Design review of a minibinder against an AlpA family phage regulatory protein

The surface in question belongs to an AlpA family phage regulatory protein from Burkholderiaceae. It combines proline-rich loops with helical segments, offering a mixture of nonpolar side chains, polar groups and exposed backbone.

Target sequence: MATKAATAQPAGGASLPTPEALPADGFTRWSGLKAFVPFSRETVRKRELEGRFPQRQHLGSERCAAWPNRELHKWFADPQNYRVEA

Starting binder, 91 residues: NNEEEEEEEAKRIIRYLNEYAKINPISWIKAYIEAVEKKKGGELSKKELAEVITKTTRKVFDWYSFFYGASFSEEQKEAVIKLLIKMFLNQ

In silico complex, binder last:
Amino acid sequence: MATKAATAQPAGGASLPTPEALPADGFTRWSGLKAFVPFSRETVRKRELEGRFPQRQHLGSERCAAWPNRELHKWFADPQNYRVEA
Amino acid sequence: NNEEEEEEEAKRIIRYLNEYAKINPISWIKAYIEAVEKKKGGELSKKELAEVITKTTRKVFDWYSFFYGASFSEEQKEAVIKLLIKMFLNQ
């Protein structure tokens, strides 16, 4: 008797996207990022300078700082060991 | 038994998060514990650890939903939270 394969599709989450699916090509400003990190804005800046957090980008002006979602995802993949690549 | 099946599902979800979703909940929890202990100036009690693990694991699932546009059920999230608390408090 063939049953459905034991795929890693949990109940209620059957059609999960791959890690490379949308919306990976966006940016997150501090207002959105603060909900996901255990750091103050100042601590994030210190970690950026040390290469231990993704580098912010200025989108159009110096006042429009945001972090690329793809780099944030790399940090979220392993916050303990993340290092900025050259 | 049902508890063992729930735990095995939680392990599969954690593996899925690591391998396919590229989200490491254990590393998130360690980063949050470190940050909270630094702010407190000392080690967390067992109750405080459970609270940090619960809140952090829910942030993991929130990031998953934000980044991928899909959600786990509340039962699945609770199973993962229970397993992670067990792992951190019983070590």

Every structure and outcome described here was predicted by computation, and none was measured. In each round a script edited the best binder so far, called the reference.

Round 1. A21L/N24V changed the binder's first helix and the following loop. The starting design had no reliable placement on the target, so neither old residue had assignable contacts. The modelled interaction got weaker. The variant also lacked a settled position, leaving the loss unexplained.

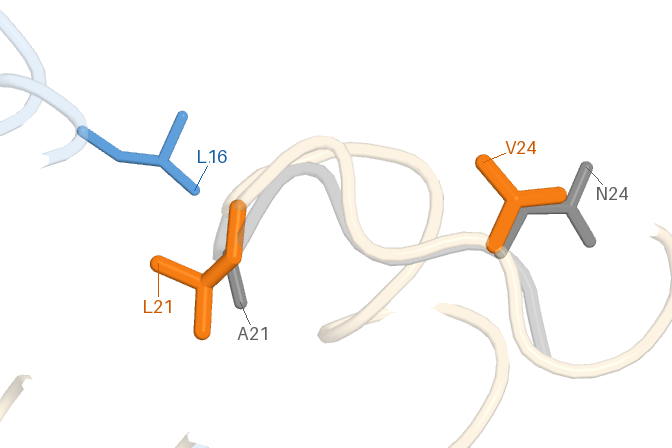
A21L/N24V near target Leu16, with the old binder laid onto the new pose, old side chains in gray, new ones in orange and target residues in blue. These views use one predicted model apiece and draw its polar contacts as dashes; some don't hold up in repeat predictions, and the text doesn't count them.

Round 2. A31G removed the methyl group of Ala31 in helix 2, which had no defined partner. The result was a predicted loss, again without a dependable pose. Glycine may have loosened the helix.

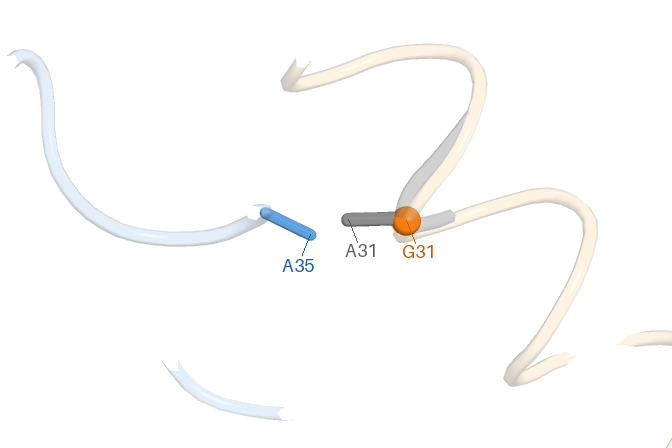
A31G near target Ala35, with the old binder laid onto the new pose.

Round 3. S27R/E34T/F67I altered helices 2 and 3, where contacts were likewise undefined. The modelled interaction weakened. Placement remained too uncertain to suggest why, and the starting design stayed the reference.

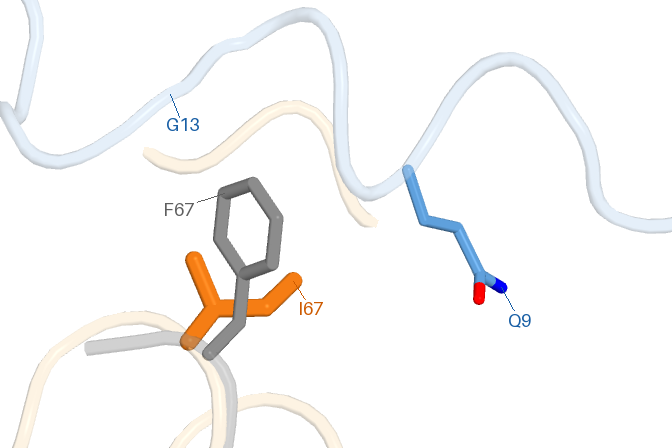
F67I near target Gln9 and Gly13, with the old binder laid onto the new pose.

Round 4. A35Q/F67Y replaced Ala35 in helix 2 and Phe67 in helix 3, neither with an established contact. A large predicted gain followed, and both edits were carried forward. In the now well-defined complex, Gln35 lay against target Phe39 and Thr43. Tyr67 met target Pro19, Ala21 and His73, hydrogen-bonding to that histidine and, backbone to backbone, to Glu20 and Ala21. Anchoring both helices may have settled the binder, though neither edit was tested alone.

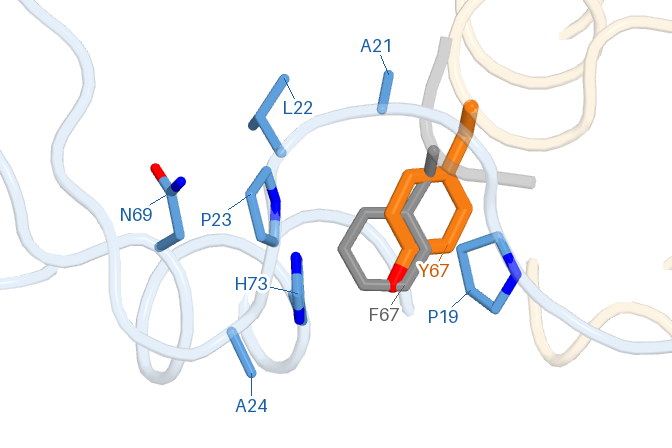
F67Y among target Pro19, Ala21, Leu22 and His73.

Round 5. Y16H/A70M changed Tyr16, which rested on target Gln9 and Pro10, and Ala70, a loop residue with no lasting contact. The modelled interaction became much weaker. Met70 reached target Pro10, but His16 held nothing steadily. The binder shifted, taking its Tyr20 off target Leu16 and bringing its Lys38 near target Arg52. Lost aromatic packing and repulsion between positive charges probably both contributed.

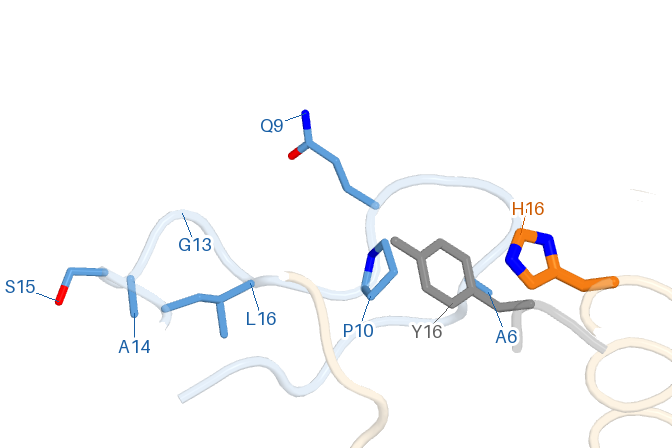
Y16H near target Gln9, Pro10 and Leu16.

Round 6. A21L/E34R/Y68A replaced Ala21, which grazed target Leu16; Glu34, salt-bridged to target Arg52; and Tyr68, which covered target Leu16 and Pro19. The predicted loss was large, and no reliable pose remained. Reversing a paired charge and removing an aromatic ring were both plausible causes, although the leucine could also have contributed.

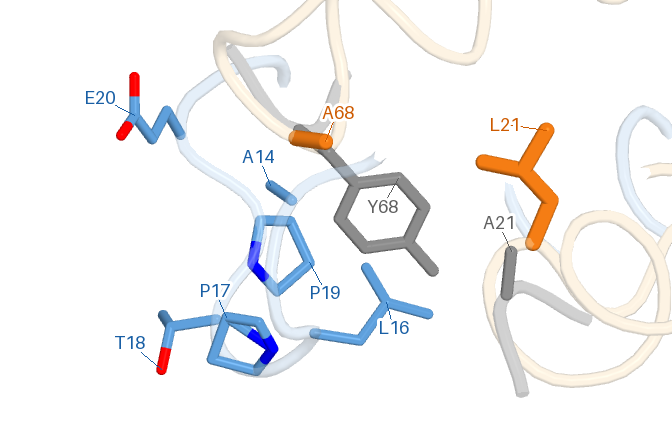
Y68A and A21L near target Leu16, Pro17 and Pro19, with the variant laid onto the earlier design's pose.

Round 7. Y67Q exchanged the helix 3 tyrosine that lay against target Pro19, Ala21 and His73. The modelled interaction got stronger, making this the new reference. Gln67 only brushed target Pro19 through Leu22 and His73, so the contacts did not explain the gain. A slimmer side chain still capable of hydrogen bonding may have fitted more easily.

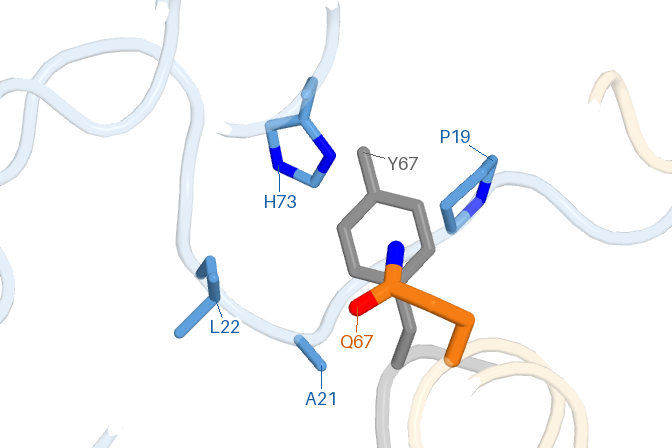
Y67Q beside target Pro19, Ala21, Leu22 and His73.

Round 8. K22S shortened a loop lysine that made only glancing contact with target Ala77. A large predicted loss resulted, and the binder could no longer be placed with confidence. So marginal a contact did not account for the effect.

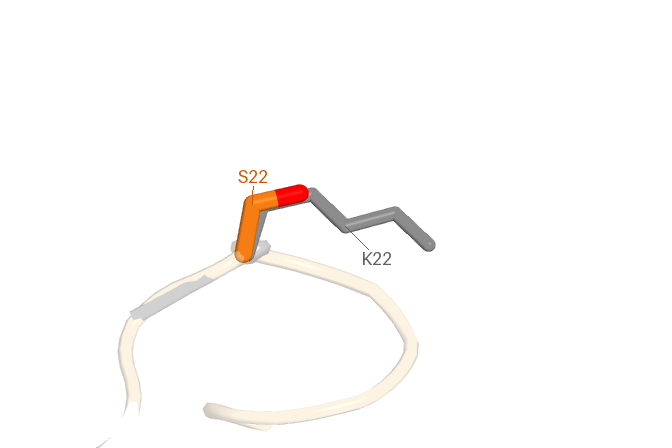
K22S with the variant laid onto the earlier design's pose and no target residue close enough to be drawn.

Round 9. K22S/A31V/W63Y combined that loop edit with changes in helices 2 and 3. Ala31 had touched target Pro79 and Gln80, its backbone hydrogen-bonding to the latter, while Trp63 sat against target Leu22, Phe36, His73 and Phe76. This brought a predicted gain, and all three edits entered the reference. Ser22 skimmed target Phe76 and Ala77, Val31 met target Phe39, Pro79 and Gln80, and Tyr63 kept the tryptophan's partners except His73. As the pose shifted, binder Tyr32 left target Phe39 for Val37 and the Phe36 backbone, binder Gln35 traded target Thr43 for Pro38, and binder Lys38 lost a salt bridge to target Glu50. Since K22S alone had been harmful, better nonpolar fit from one or both other edits seemed the likelier cause.

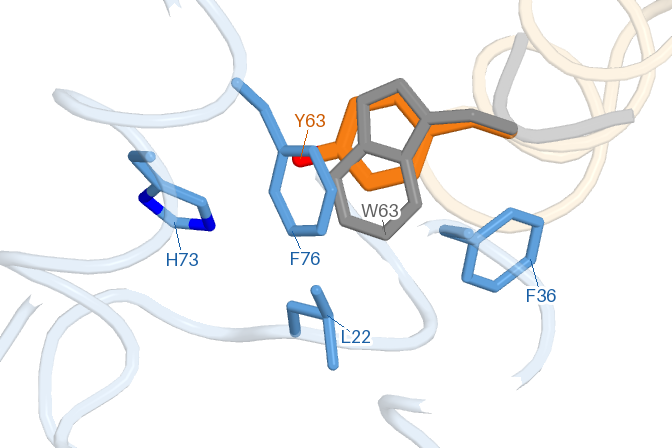
W63Y among target Leu22, Phe36, His73 and Phe76.

Round 10. Y16P/Y32K replaced Tyr16, now lightly touching target Pro10 and Leu16, and Tyr32, which lay on target Val37 and Pro38 and hydrogen-bonded to the Phe36 backbone. The modelled interaction weakened sharply. Pro16 had no stable partner, while Lys32 reached target Phe39 and the Pro38 backbone. The binder moved, separating its Gln35 from target Pro38 and breaking a hydrogen bond between its Gln67 and target His73. Proline may have distorted helix 1, and lysine probably substituted poorly for a flat ring.

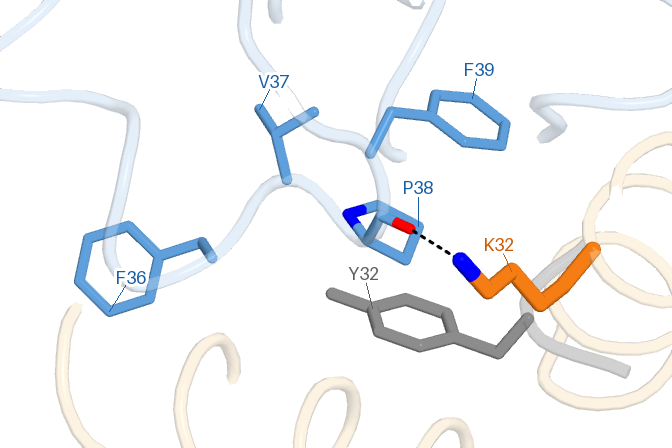
Y32K beside target Phe36, Val37, Pro38 and Phe39.

Round 11. Y20R changed a helix 1 tyrosine in faint contact with target Ala14 and Leu16. The modelled interaction was essentially unchanged, and the edit was not kept. Arg20 hydrogen-bonded to target Thr18 and leaned on Pro19. Binder Tyr16 and Tyr68 gained packing nearby, but binder Phe66 left target Ala21 and Leu22, so the changes may have cancelled out.

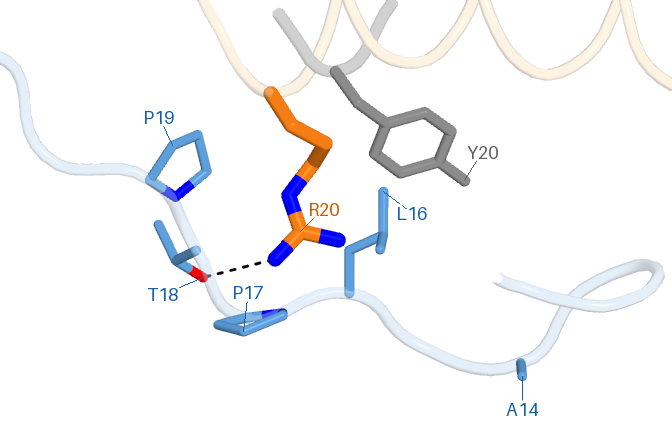
Y20R near target Ala14, Leu16, Thr18 and Pro19.

Round 12. E9S/S27Q altered Glu9, which had no persistent contact, and Ser27, which nestled against target Asp78 and hydrogen-bonded to it and to the Gln80 backbone. The outcome was a large predicted loss, with no trustworthy pose. Glutamine was probably too long for the serine's niche, though its effect was not isolated.

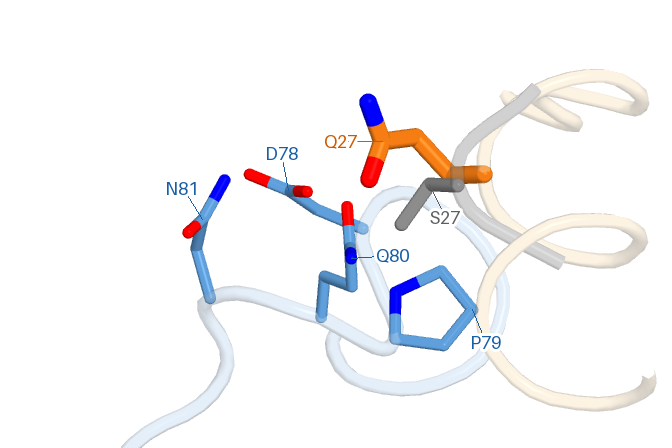
S27Q beside target Asp78, Pro79, Gln80 and Asn81.

Round 13. K30H/Y63V replaced Lys30, lying along target Gln80, and Tyr63, seated on target Leu22, Phe36 and Phe76. The modelled interaction got far weaker. His30 retained its partner, but Val63 no longer reached target Leu22. Binder Ser27 and Trp28 gained packing, while binder Tyr32 and Gln35 lost contacts along target Phe36 to Pro38. Valine was plausibly too small for this hydrophobic patch, although the histidine may have shared responsibility.

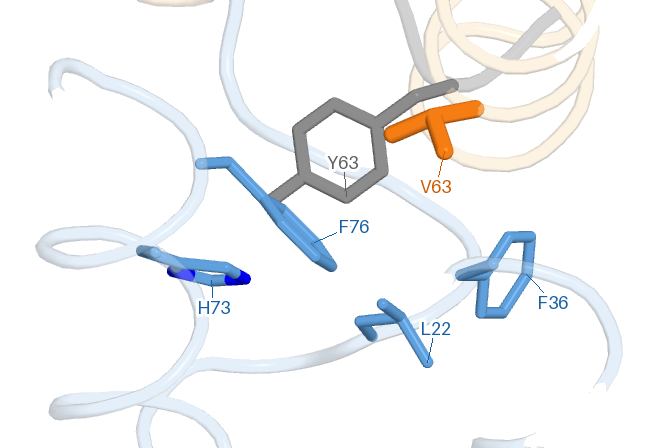
Y63V among target Leu22, Phe36, His73 and Phe76.

Round 14. S27T/Y63W enlarged the serine bonded to target Asp78 and Gln80 and the tyrosine on target Leu22, Phe36 and Phe76. The pair produced a large predicted loss. In a shifted pose, Thr27 merely grazed target Asp78 to Gln80, Trp63 missed target Leu22, and binder Asn24 lost its backbone bond to target Ala77. Earlier references had accommodated Trp63, which cast suspicion on threonine's extra methyl group, but their pose had differed.

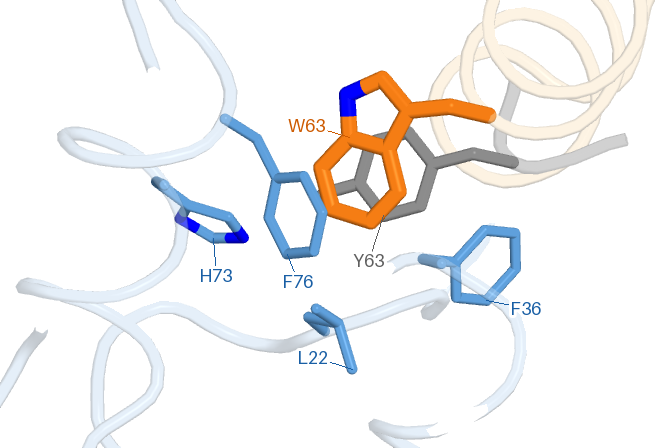
Y63W among target Leu22, Phe36, His73 and Phe76.

Round 15. E9D/Y16F/D62Y changed Glu9, without a steady partner; Tyr16, brushing target Pro10 and Leu16; and Asp62, brushing target Phe36. The modelled interaction was much weaker. Asp9 remained uninvolved, while Phe16 and Tyr62 packed more fully against the same partners. The contacts offered no explanation for the loss.

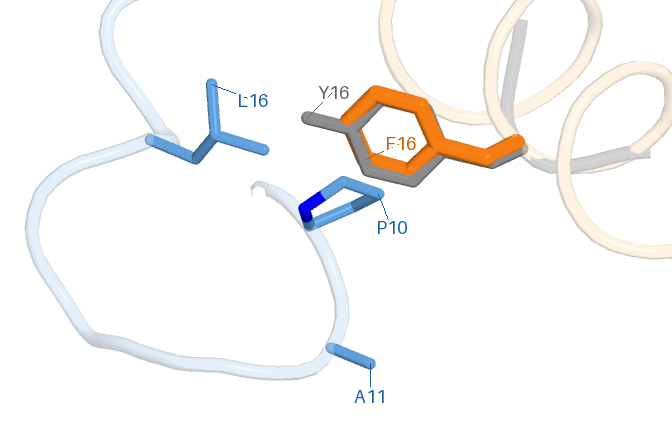
Y16F near target Pro10, Ala11 and Leu16.

Round 16. Y32L/Q35W/F66M replaced Tyr32 and Gln35, which together lined target Phe36 to Phe39, and Phe66, which rested on target Ala21, Leu22 and Phe36. A large predicted loss left the binder without a dependable placement. Reshaping so much around one target loop probably spoiled the fit, but no single edit could be blamed.

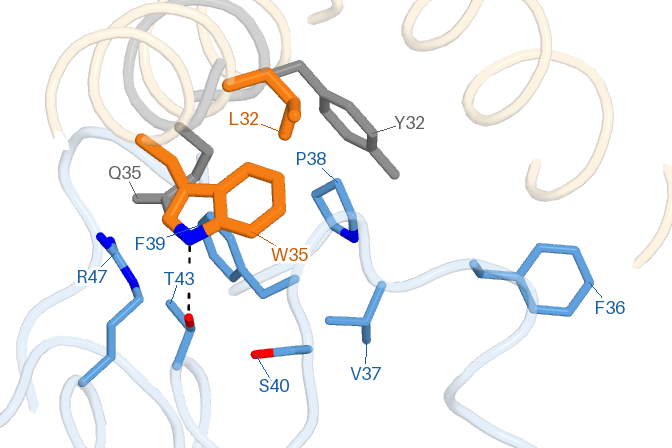
Q35W and Y32L near target Phe36, Val37, Pro38 and Phe39.

Round 17. N24Q lengthened a loop asparagine whose backbone hydrogen-bonded to that of target Ala77. The modelled interaction got weaker. Gln24 kept the bond and added packing on target Asp78. The pose shifted, bringing binder Gln67 against target His73 and binder Phe72 against target Leu16, but drawing binder Phe66 off target Ala21. The added contacts did not explain the loss, which may have reflected the repositioning.

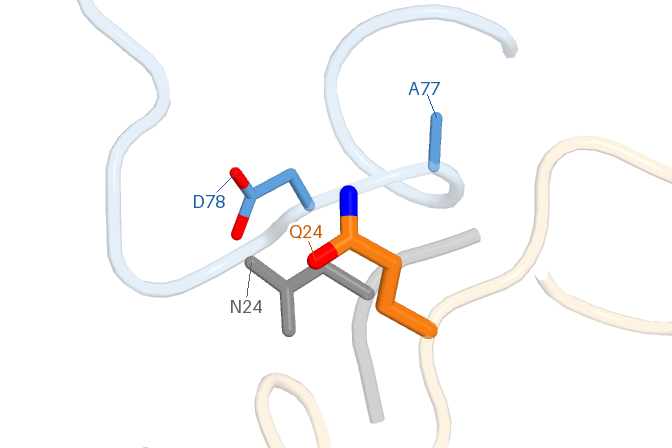
N24Q beside target Ala77 and Asp78.

The best design was the reference established in round 9. It carried K22S/A31V/A35Q/W63Y/F67Q and showed a large predicted gain over the start, with a confidently modelled interface.

Final sequence: NNEEEEEEEAKRIIRYLNEYASINPISWIKVYIEQVEKKKGGELSKKELAEVITKTTRKVFDYYSFQYGASFSEEQKEAVIKLLIKMFLNQ

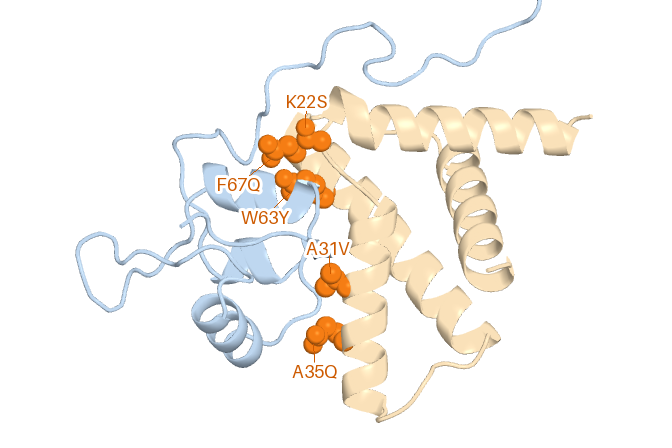
The whole final complex, with the target in pale blue, the binder in pale orange and side chains that differ from the start as orange spheres.

The predictions favored aromatic side chains on binder helix 3 against the target's nonpolar surface: Tyr63 on target Leu22, Phe36 and Phe76; Phe66 on target Ala21, Leu22 and Phe36; and Tyr68 on target Leu16, Pro17 and Pro19. At binder position 67 they preferred glutamine to tyrosine, and in the final model it hydrogen-bonded to target His73 and the backbones of Glu20 and Leu22.

On binder helix 2, they favored a small hydrogen-bonding Ser27 beside target Asp78, an aromatic Trp28 on target Phe76 and Pro79, and a compact nonpolar Val31 between target Phe39 and Pro79. Binder Tyr32 and Gln35 lined target Phe36 to Phe39, while binder Asn24, in the preceding loop, paired its backbone with target Ala77.

The predictions argued against lengthening binder Asn24 or introducing Ser22 alone. Less certainly, because the edits came in groups, they disfavored enlarging binder Ser27, replacing Tyr16, removing the rings at positions 32, 63, 66 and 68, and placing positive charge near target Arg52. Extra contacts alone were no assurance of a predicted gain.